# An antibody Fv against UPF0235 protein CL505_02735

The binder covers a patch of strands and flanking loops on UPF0235 protein CL505_02735, from Actinomycetota. One loop presents a tryptophan, a proline and an aspartate, and another is rich in glycine and arginine. The strands mix hydrophobic and charged side chains.

Target sequence: MPPPEPFRFPVRIRPRARSEHVGGTWGPDGVLLAAVQAPAVDGKANKAVLRALATALEISRRNLRIVGGERSRDKLVEVADPPVDMSERLGQLLSI

Starting Fv: VH: QVQLQQSGPRLVRPSQTLSLTCAISGDSVNEEVLAWSWIRQSPSRGLEWLGRTINLLGIKNDYAVSVKSRITVNPDTSRNQFTLQLNSVTPEDTALYYCARSDYFSRALDIWGQGTLVTVSS VL: QSALTQPASVSGSPGQSITISCTGTSSDVEDIESVSWYQQHPDKAPKVLLYEDSKRPSGVSSRFSGSKSGNTASLTISGLQAEDQADYHCSSYSYGTPMVFGGGTKLTVL

The two are predicted to dock like this:
Amino acid sequence: MPPPEPFRFPVRIRPRARSEHVGGTWGPDGVLLAAVQAPAVDGKANKAVLRALATALEISRRNLRIVGGERSRDKLVEVADPPVDMSERLGQLLSI
Amino acid sequence: QVQLQQSGPRLVRPSQTLSLTCAISGDSVNEEVLAWSWIRQSPSRGLEWLGRTINLLGIKNDYAVSVKSRITVNPDTSRNQFTLQLNSVTPEDTALYYCARSDYFSRALDIWGQGTLVTVSS
Amino acid sequence: QSALTQPASVSGSPGQSITISCTGTSSDVEDIESVSWYQQHPDKAPKVLLYEDSKRPSGVSSRFSGSKSGNTASLTISGLQAEDQADYHCSSYSYGTPMVFGGGTKLTVL
């Protein structure tokens, strides 16, 4: 069977958080908020972001990548081979 | 290179609709993560962001609270442009109007049109 | 939405450093975010000098630097030159709208 099309979603990063947390929204666009303990938004922080998202969404980390905003607190994330309930998983996190 | 070219009338009567067009070359108006904004400038108010259209996983439009009830910004993919419509204008809408580009990540307005001075008077 | 507050004017002599402030007046606990600075000469469109608080686009002199502490951003211009005489605007993400501008600062080079 052909693989499902990739799924993309925006995320806003809060660096230097006291604890790691994925959930809730940021700004007028209602973008998913991800708090990470890493001190800066760079390559090291990006690994922490992808790990936190993978855990929260219950998706393999290797299926996640940042496709925009690698050096920004505003990021666009892509899920390869997304589960059929991808939108529901994301929606549950947005409502926290 | 990306360029923004503005067009539209310079004089509008009170209560009418102000309509401006911003033509884009070197980019596409529906390019993902690019935002296309209208900003105006007057001596009394300075720079004032009015609204934008953005393709962020679909077309989204955002408007400043001060004009939200009167403003529409529309992308036009076929002509590669975006428009401003501001309804029910008054002399307080007299300003120099700019269109400008940003991307979702930097949020910087890095490409600006030349500006269109619009006067609202009888 | 509340405006960002900037001084109406600042002045300095060639070779000096000056700083222009930009302070948010939001009642939210959230700091001002993604501050940009624009330079505007008479009869010209604004030109971005800094974005994301302190990043410089290609072609912008290192004499322009930015910082942010709490709810106040600052633009510093070192080695002031005659061509720096212009209006300077800050912008920020404001909760509820994607962008707001400060009132602007006229810089006079004496």
């Amino acid at each position: 069977m052909p693989p499902p099309e990739p799924f993309r979603f925006p995320v806003r990063i809060r660096p230097r958080a006291r604890s790691e947390h994925v959930g809730g929204t940021w700004g007028p666009d209602g973008v998913l908020l991800a708090a990470v303990q890493a001190p800066a938004v760079d390559g090291k922080a990006n690994k922490a972001v992808l790990r936190a998202l993978a855990t929260a969404l219950e998706i393999s980390r290797r299926n996640l990548r940042i496709v925009g905003g690698e050096r920004s607190r505003d990021k666009l994330v892509e899920v390869a081979d997304p589960p059929v309930d991808m939108s529901e998983r994301l929606g549950q996190l947005l409502s926290i | 290179q990306v360029q923004l070219q503005q067009s539209g009338p310079r004089l509008v009567r009170p209560s009418q609709t102000l309509s401006l067009t911003c033509a884009i070359s070197g980019d596409s108006v529906n390019e993902e993560v690019l935002a296309w904004s209208w900003i105006r400038q007057s001596p009394s108010r300075g720079l004032e962001w009015l609204g934008r259209t953005i393709n962020l996983l679909g077309i989204k439009n955002d408007y400043a609270v001060s004009v939200k009830s009167r403003i529409t910004v529309n992308p036009d993919t076929s002509r590669n442009q975006f428009t401003l419509q501001l309804n029910s204008v008054t002399p307080e809408d007299t300003a120099l109007y700019y269109c400008a580009r940003s991307d979702y990540f930097s949020r910087a307005l890095d490409i600006w049109g030349q500006g269109t001075l619009v006067t609202v008077s009888s | 939405q509340s405006a960002l507050t900037q001084p109406a004017s600042v002045s300095g002599s060639p070779g000096q450093s000056i700083t222009i402030s930009c302070t948010g007046t939001s009642s939210d606990v959230e700091d001002i975010e993604s501050v940009s600075w624009y330079q505007q000469h008479p009869d010209k469109a604004p030109k971005v000098l800094l974005y994301e608080d302190s990043k410089r686009p290609s072609g912008v002199s290192s004499r322009f630097s930015g910082s942010k502490s709490g709810n106040t951003a600052s633009l510093t211009i070192s080695g002031l030159q005659a061509e720096d005489q212009a209006d300077y605007h800050c912008s920020s993400y404001s909760y509820g709208t994607p962008m707001v501008f400060g009132g602007g600062t006229k810089l006079t080079v004496l």

Every complex here is a computed model, and every binding outcome is a prediction drawn from those models. HC and LC mark residues of the binder's heavy and light chains, and numbering runs sequentially along each chain shown. Each design is made from, and compared with, the best one so far, called the reference.

## CDR-L3 and CDR-H1 at the rim

LC G96K, in CDR-L3, ranks about level with the starting Fv. The glycine only grazes target P28, and the lysine does the same, finding no partner for its charge. The starting Fv remains the reference.

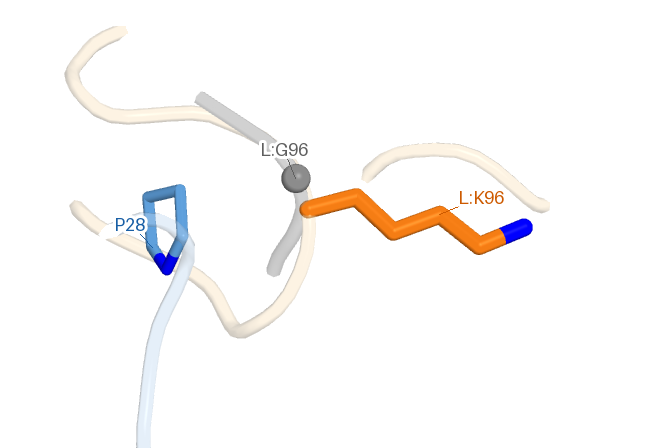
LC G96K beside target P28, with the old side chain in gray, the new one in orange and the target in blue. These views use one predicted model apiece and draw its polar contacts as dashes; the text counts only contacts that most of the models share.

LC Y95K, one position earlier, is predicted to strengthen binding. The tyrosine brushes target G27, and the lysine lightly touches both G27 and P28. Nearby, LC Y93 gains a hydrogen bond to target D29. The benefit may be indirect, through the way the loop settles, since the lysine's own contacts hardly explain it. This design becomes the reference.

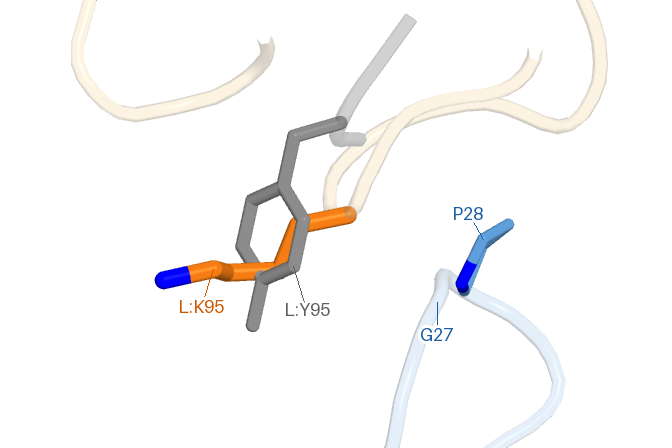
LC Y95K with target G27 and P28.

HC E32D, in CDR-H1, leaves the ranking essentially unchanged. The glutamate just reaches target R8 and L76, while the shorter aspartate has no steady contact. That marginal touch appears to contribute little, and the mutation is not kept.

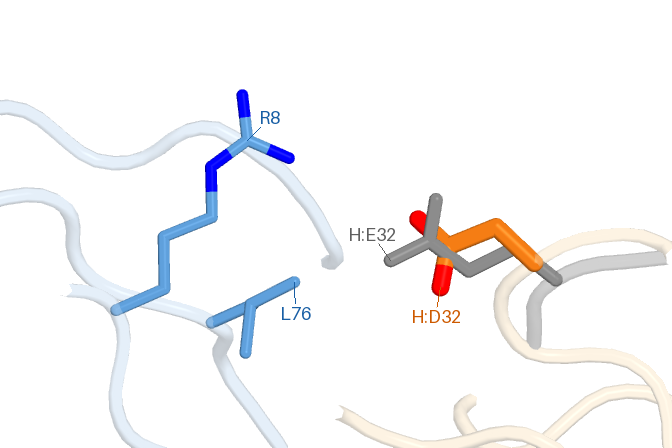
HC E32D with target R8 and L76.

## CDR-H3 and the light-chain loops around target R12 and D74

HC R107N + LC S34Q + LC E52W + LC T97I ranks far worse. In CDR-H3, HC R107 forms a salt bridge with target D74 while lying near the like charge of target R12; the asparagine makes no lasting contact. In CDR-L1, LC Q34 turns a faint contact into a hydrogen bond to target R12. In CDR-L2, LC W52 rests against target R71 and S72, which the glutamate only skimmed. In CDR-L3, LC I97 loses a light touch on target P28.

The surroundings shift too. HC K60 and HC D62 settle against target D29 and P28, respectively, while LC Y93 loses its contacts with both and LC K55 loses its hydrogen bond to the target R71 backbone. The missing salt bridge is a plausible cost, but the four mutations cannot be judged separately. None is carried forward.

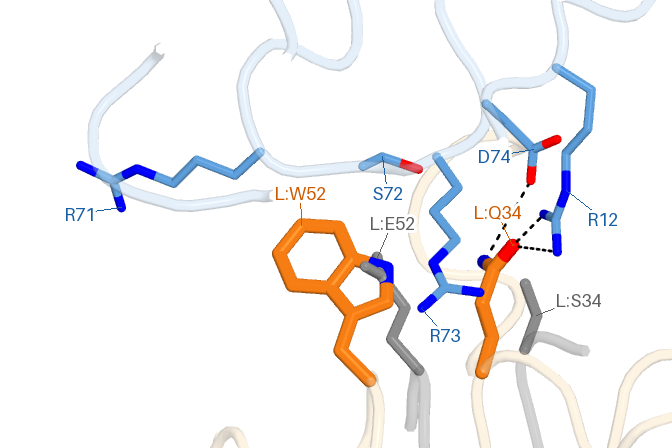
LC S34Q and LC E52W with target R12, R71, S72, R73 and D74.

With LC Y93R, in CDR-L3, the modelled interaction gets weaker. The tyrosine lies against target W26, G27 and P28 and hydrogen-bonds to D29. The arginine gives these up for a salt bridge with target D74, close to the positive R12, and LC E33 loses its packing against target W26. A charge pair in that setting seems a poor exchange for a ring that covers the loop, so the tyrosine stays.

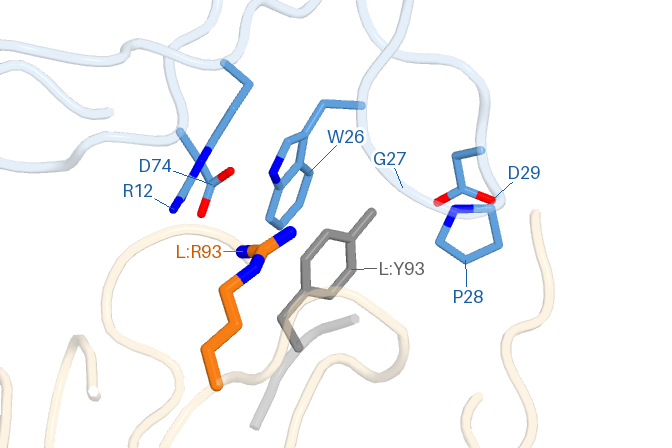
LC Y93R with target R12, W26, G27, P28, D29 and D74.

HC F105S, in CDR-H3, is far inferior by the score. The phenylalanine nestles against target G68, G69, D74, K75 and L76, with a backbone hydrogen bond to S72. With serine, the Fv cannot be placed reliably on the target. Glycines leave the backbone exposed for a flat ring to cover, and a small polar side chain probably cannot fill that space. The reference is unchanged.

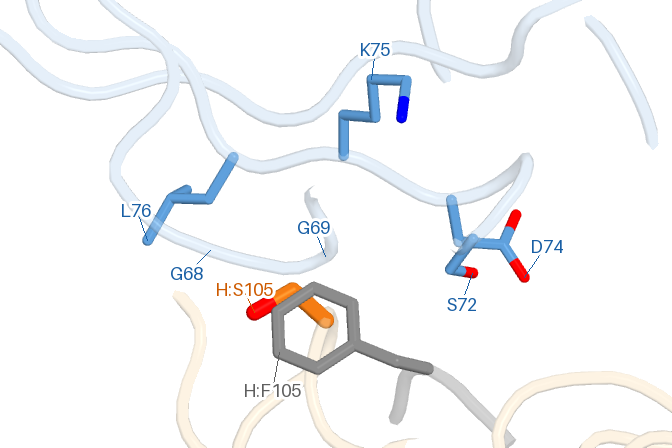
HC F105S with target G68, G69, S72, D74, K75 and L76.

LC K55E, in CDR-L2, makes no appreciable difference to predicted binding. The lysine donates a hydrogen bond to the backbone of target R71, whereas the glutamate only brushes that residue. The bond from LC Y93 to target D29 also disappears. Neither bond looks essential, and the reference keeps its lysine.

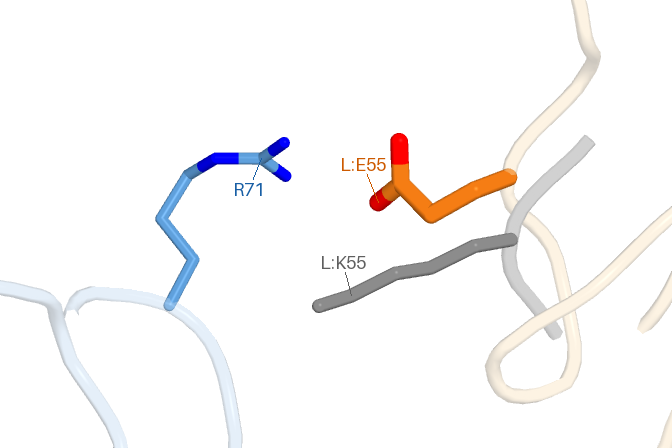
LC K55E with target R71.

HC R107D is predicted to weaken binding. The salt bridge with target D74 gives way to two negative charges close together. LC E33 also loses contact with target W26, and LC Y93 its bond to target D29. Repulsion in place of attraction is the likely cause, which suggests that this CDR-H3 position suits a positive charge. The mutation is dropped.

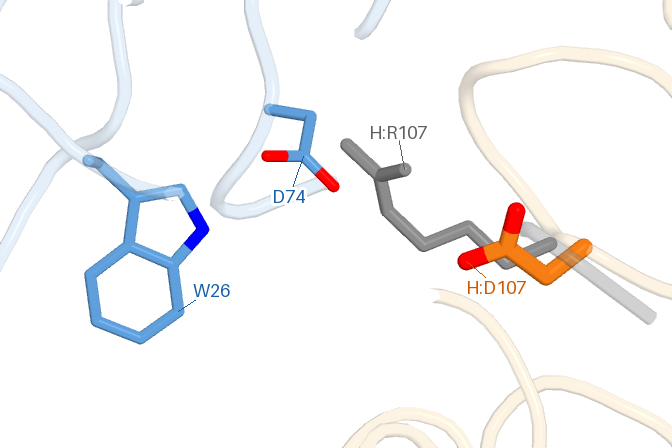
HC R107D with target W26 and D74.

LC Y93F ranks on a par with the reference. Phenylalanine still lies against target W26 and P28, but it loses the contact with G27 and has no hydroxyl to bond to D29. Set beside the arginine result, this suggests that the aromatic ring supplies most of what the position contributes. The tyrosine is retained.

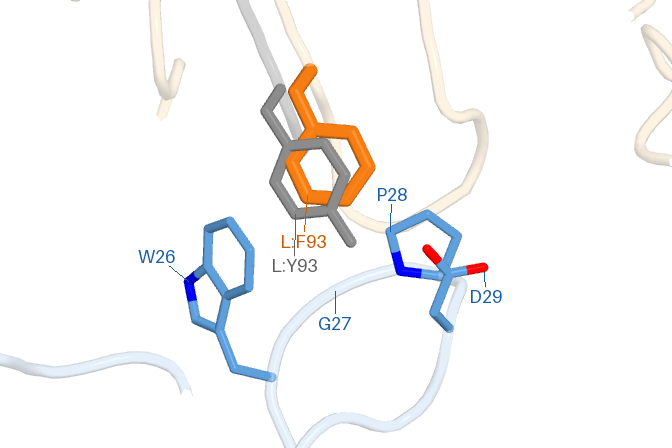
LC Y93F with target W26, G27, P28 and D29.

HC F105M ranks worse. Methionine keeps the packing against target D74, K75 and L76, but loses G68, G69 and the backbone bond to S72. HC L57 moves from target R8 and L76 to L90, HC L56 and HC Y104 pick up target D29, and LC K55 loses its bond to target R71. A flexible hydrophobic chain apparently replaces the ring only in part, though it does more than serine. Phenylalanine stays.

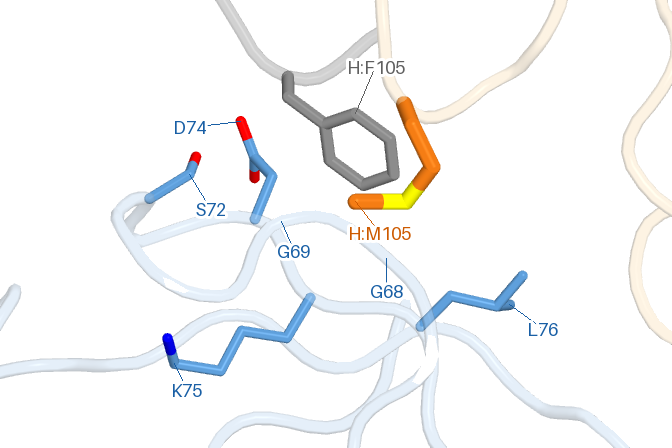
HC F105M with target G68, G69, S72, D74, K75 and L76.

LC S94H, in CDR-L3, is inferior by the score. The serine sits at the edge of target G27 and P28, while the histidine has no stable contact, and LC Y93 loses its bond to target D29. Other designs lose that bond at no evident cost, so the contacts leave this result unexplained. The serine is kept.

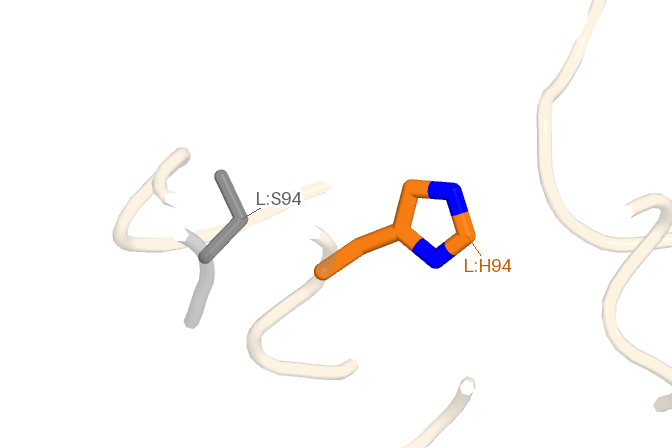
LC S94H, with no target residue near enough to be drawn.

For LC E33L + LC Y93I + LC S94T + LC P98E, the modelled interaction gets much weaker. In the reference, LC E33 of CDR-L1 forms salt bridges with target R12 and R73 and leans on W26. In CDR-L3, LC Y93 covers the target loop from W26 to D29, LC S94 grazes it, and LC P98 sits against target P28. The variant has no trustworthy pose from which to read new contacts. Removing the charge pairing and the ring packing together may be too much, although no single mutation can be blamed. All four are discarded.

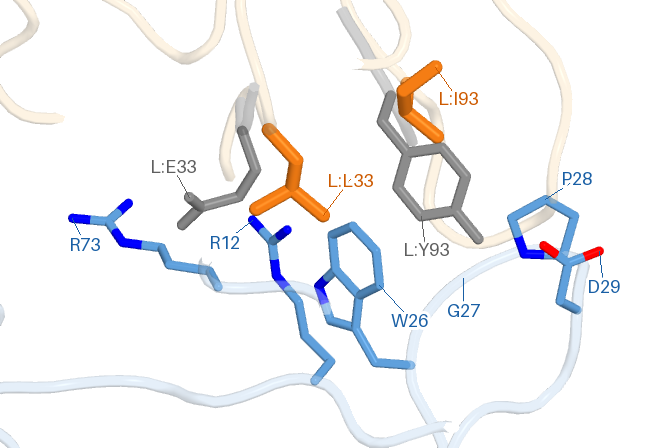
LC Y93I and LC E33L, laid onto the reference pose, with target R12, W26, G27, P28, D29 and R73.

HC R107K ranks better. Lysine preserves the salt bridge with target D74 and, in this model, is no longer close to target R12, while LC Y93 loses its contact with target G27. The compact charged tip of lysine may fit here more easily than the broad guanidinium of arginine. The new reference carries HC R107K + LC Y95K.

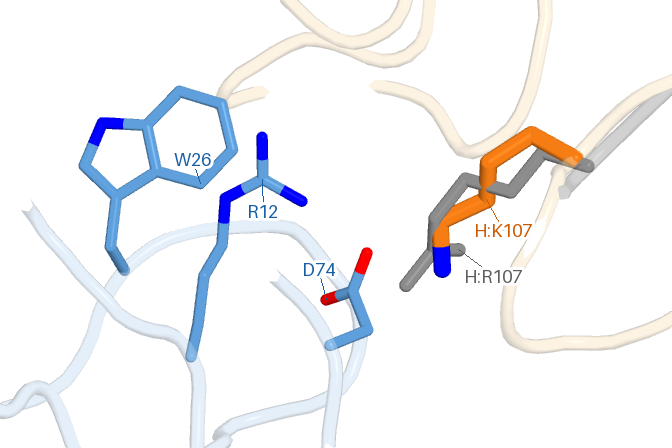
HC R107K with target R12, W26 and D74.

## CDR-H2, CDR-H3 and the light chain along the target's strands and loops

HC K60E + HC Y104K + HC F105Y + HC K107R is predicted to weaken binding greatly. In the reference, HC K60 of CDR-H2 forms a salt bridge with target D29. HC Y104 rests on target D74, HC F105 covers the patch beside it, and HC K107 pairs with its charge. The variant yields no dependable placement. It puts an acid where a base met target D29, removes one ring, adds a hydroxyl to another and undoes the favorable lysine. Any of these could contribute, and none is kept.

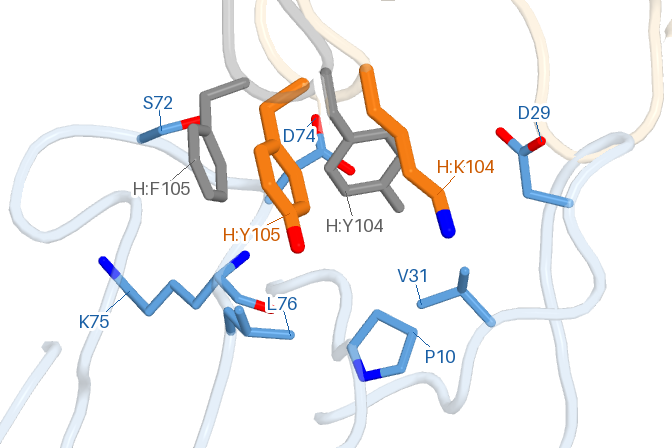
HC F105Y and HC Y104K, laid onto the reference pose, with target P10, D29, V31, S72, D74, K75 and L76.

LC I32L + LC S34N + LC K55R + LC G96K is superior by the score. In CDR-L1, LC position 32 has no steady contact before or after, while LC N34 hydrogen-bonds to target R12, which the serine scarcely reached. LC R55 keeps the bond to the target R71 backbone and adds packing against that residue, despite their like charges. LC K96 still only grazes target P28. In the heavy chain, HC Y104 gains packing against target D29 and a hydrogen bond to D74.

The added contacts make LC N34 and LC R55 plausible contributors, and LC G96K was neutral alone, but the gain belongs to the set. All four mutations enter the reference.

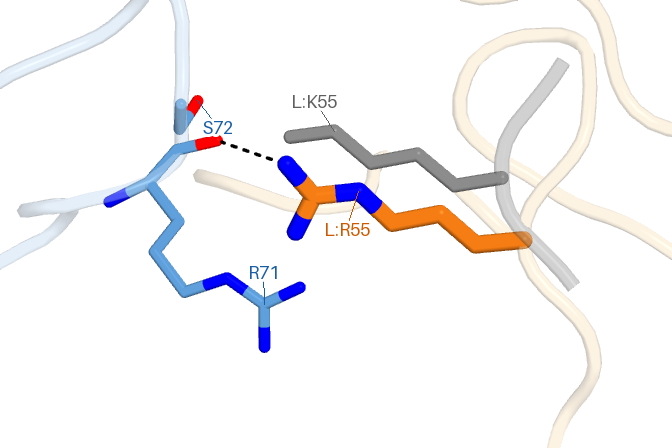
LC K55R with target R71 and S72.

HC L56I, in CDR-H2, makes the modelled interaction weaker. Leucine lies against target P10, whereas isoleucine meets target L76 instead. HC F105 gains packing against target S72, but HC K60 loses a hydrogen bond to the target P28 backbone and HC Y104 loses its newly gained contacts. Branching closer to the backbone may displace the neighbouring loops even though size and hydrophobicity are conserved. Leucine remains.

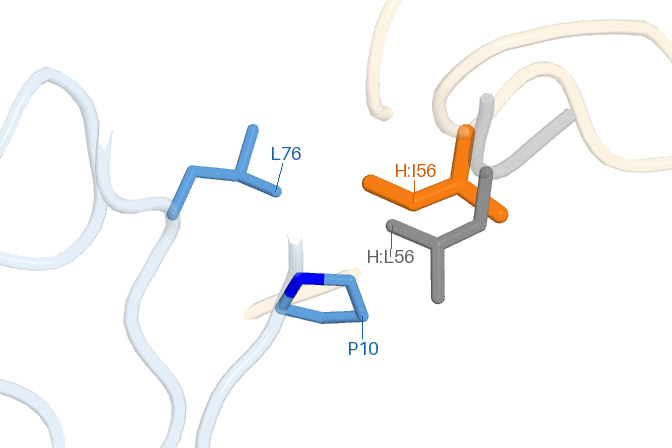
HC L56I with target P10 and L76.

HC Y104R, in CDR-H3, ranks far worse. The tyrosine packs against target D29 and D74 and hydrogen-bonds to the latter, while the arginine makes only a salt bridge with D29. HC L57 loses contact with target L76, and both LC Y93 and HC K107 draw away from target R12. Although the neighbours are acidic, a ring that spans both seems to serve better than a charge paired with one. The mutation is not adopted.

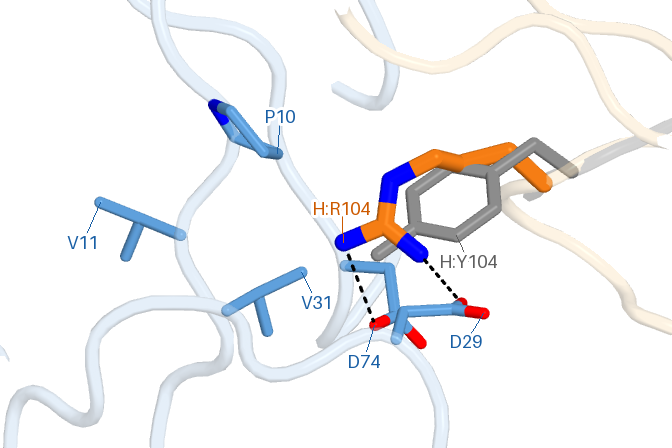
HC Y104R with target P10, V11, D29, V31 and D74.

## The whole interface

The best design carries HC R107K + LC I32L + LC S34N + LC K55R + LC Y95K + LC G96K. It ranks far better than the starting Fv, and its interface is predicted with confidence.

Final Fv: VH: QVQLQQSGPRLVRPSQTLSLTCAISGDSVNEEVLAWSWIRQSPSRGLEWLGRTINLLGIKNDYAVSVKSRITVNPDTSRNQFTLQLNSVTPEDTALYYCARSDYFSKALDIWGQGTLVTVSS VL: QSALTQPASVSGSPGQSITISCTGTSSDVEDLENVSWYQQHPDKAPKVLLYEDSRRPSGVSSRFSGSKSGNTASLTISGLQAEDQADYHCSSYSKKTPMVFGGGTKLTVL

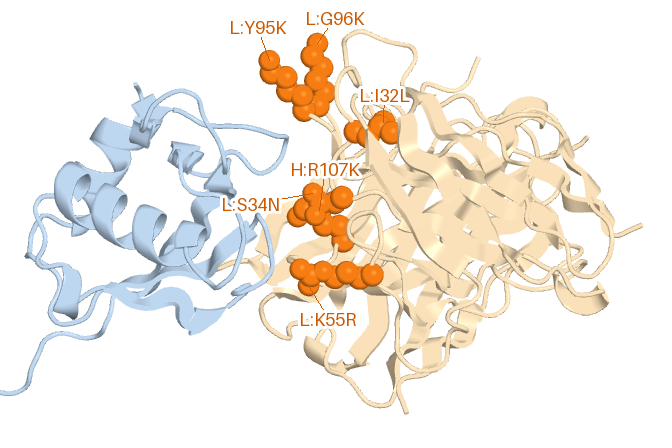
The final complex, with the target in pale blue, the binder in pale orange and the side chains that differ from the start as orange spheres.

The predictions favor an interface carried by three aromatic side chains. Phenylalanine at HC 105 covers the patch formed by target G68, G69 and D74 to L76. Tyrosine at HC 104 spans target D29 and D74. Either tyrosine or phenylalanine at LC 93 lies against target W26 and P28. Beside these, leucine is preferred to isoleucine at HC 56, where it meets target P10.

Target D74 is best matched by a positive charge at HC 107, with lysine ahead of arginine. That lysine lies near target R12 in the final model, so relief of repulsion is at most a partial explanation. The favored design also retains salt bridges from HC R52 to target D29 and from LC E33 to target R12 and R73, though neither is tested alone. At the rim, the predictions favor lysine at LC 95 and, as a group, the mutations that include LC N34 and LC R55.

The changes to avoid, by these predictions, are serine or methionine at HC 105, an acid at HC 107, histidine at LC 94, and arginine in place of the ring at LC 93 or HC 104, even when it forms a new salt bridge.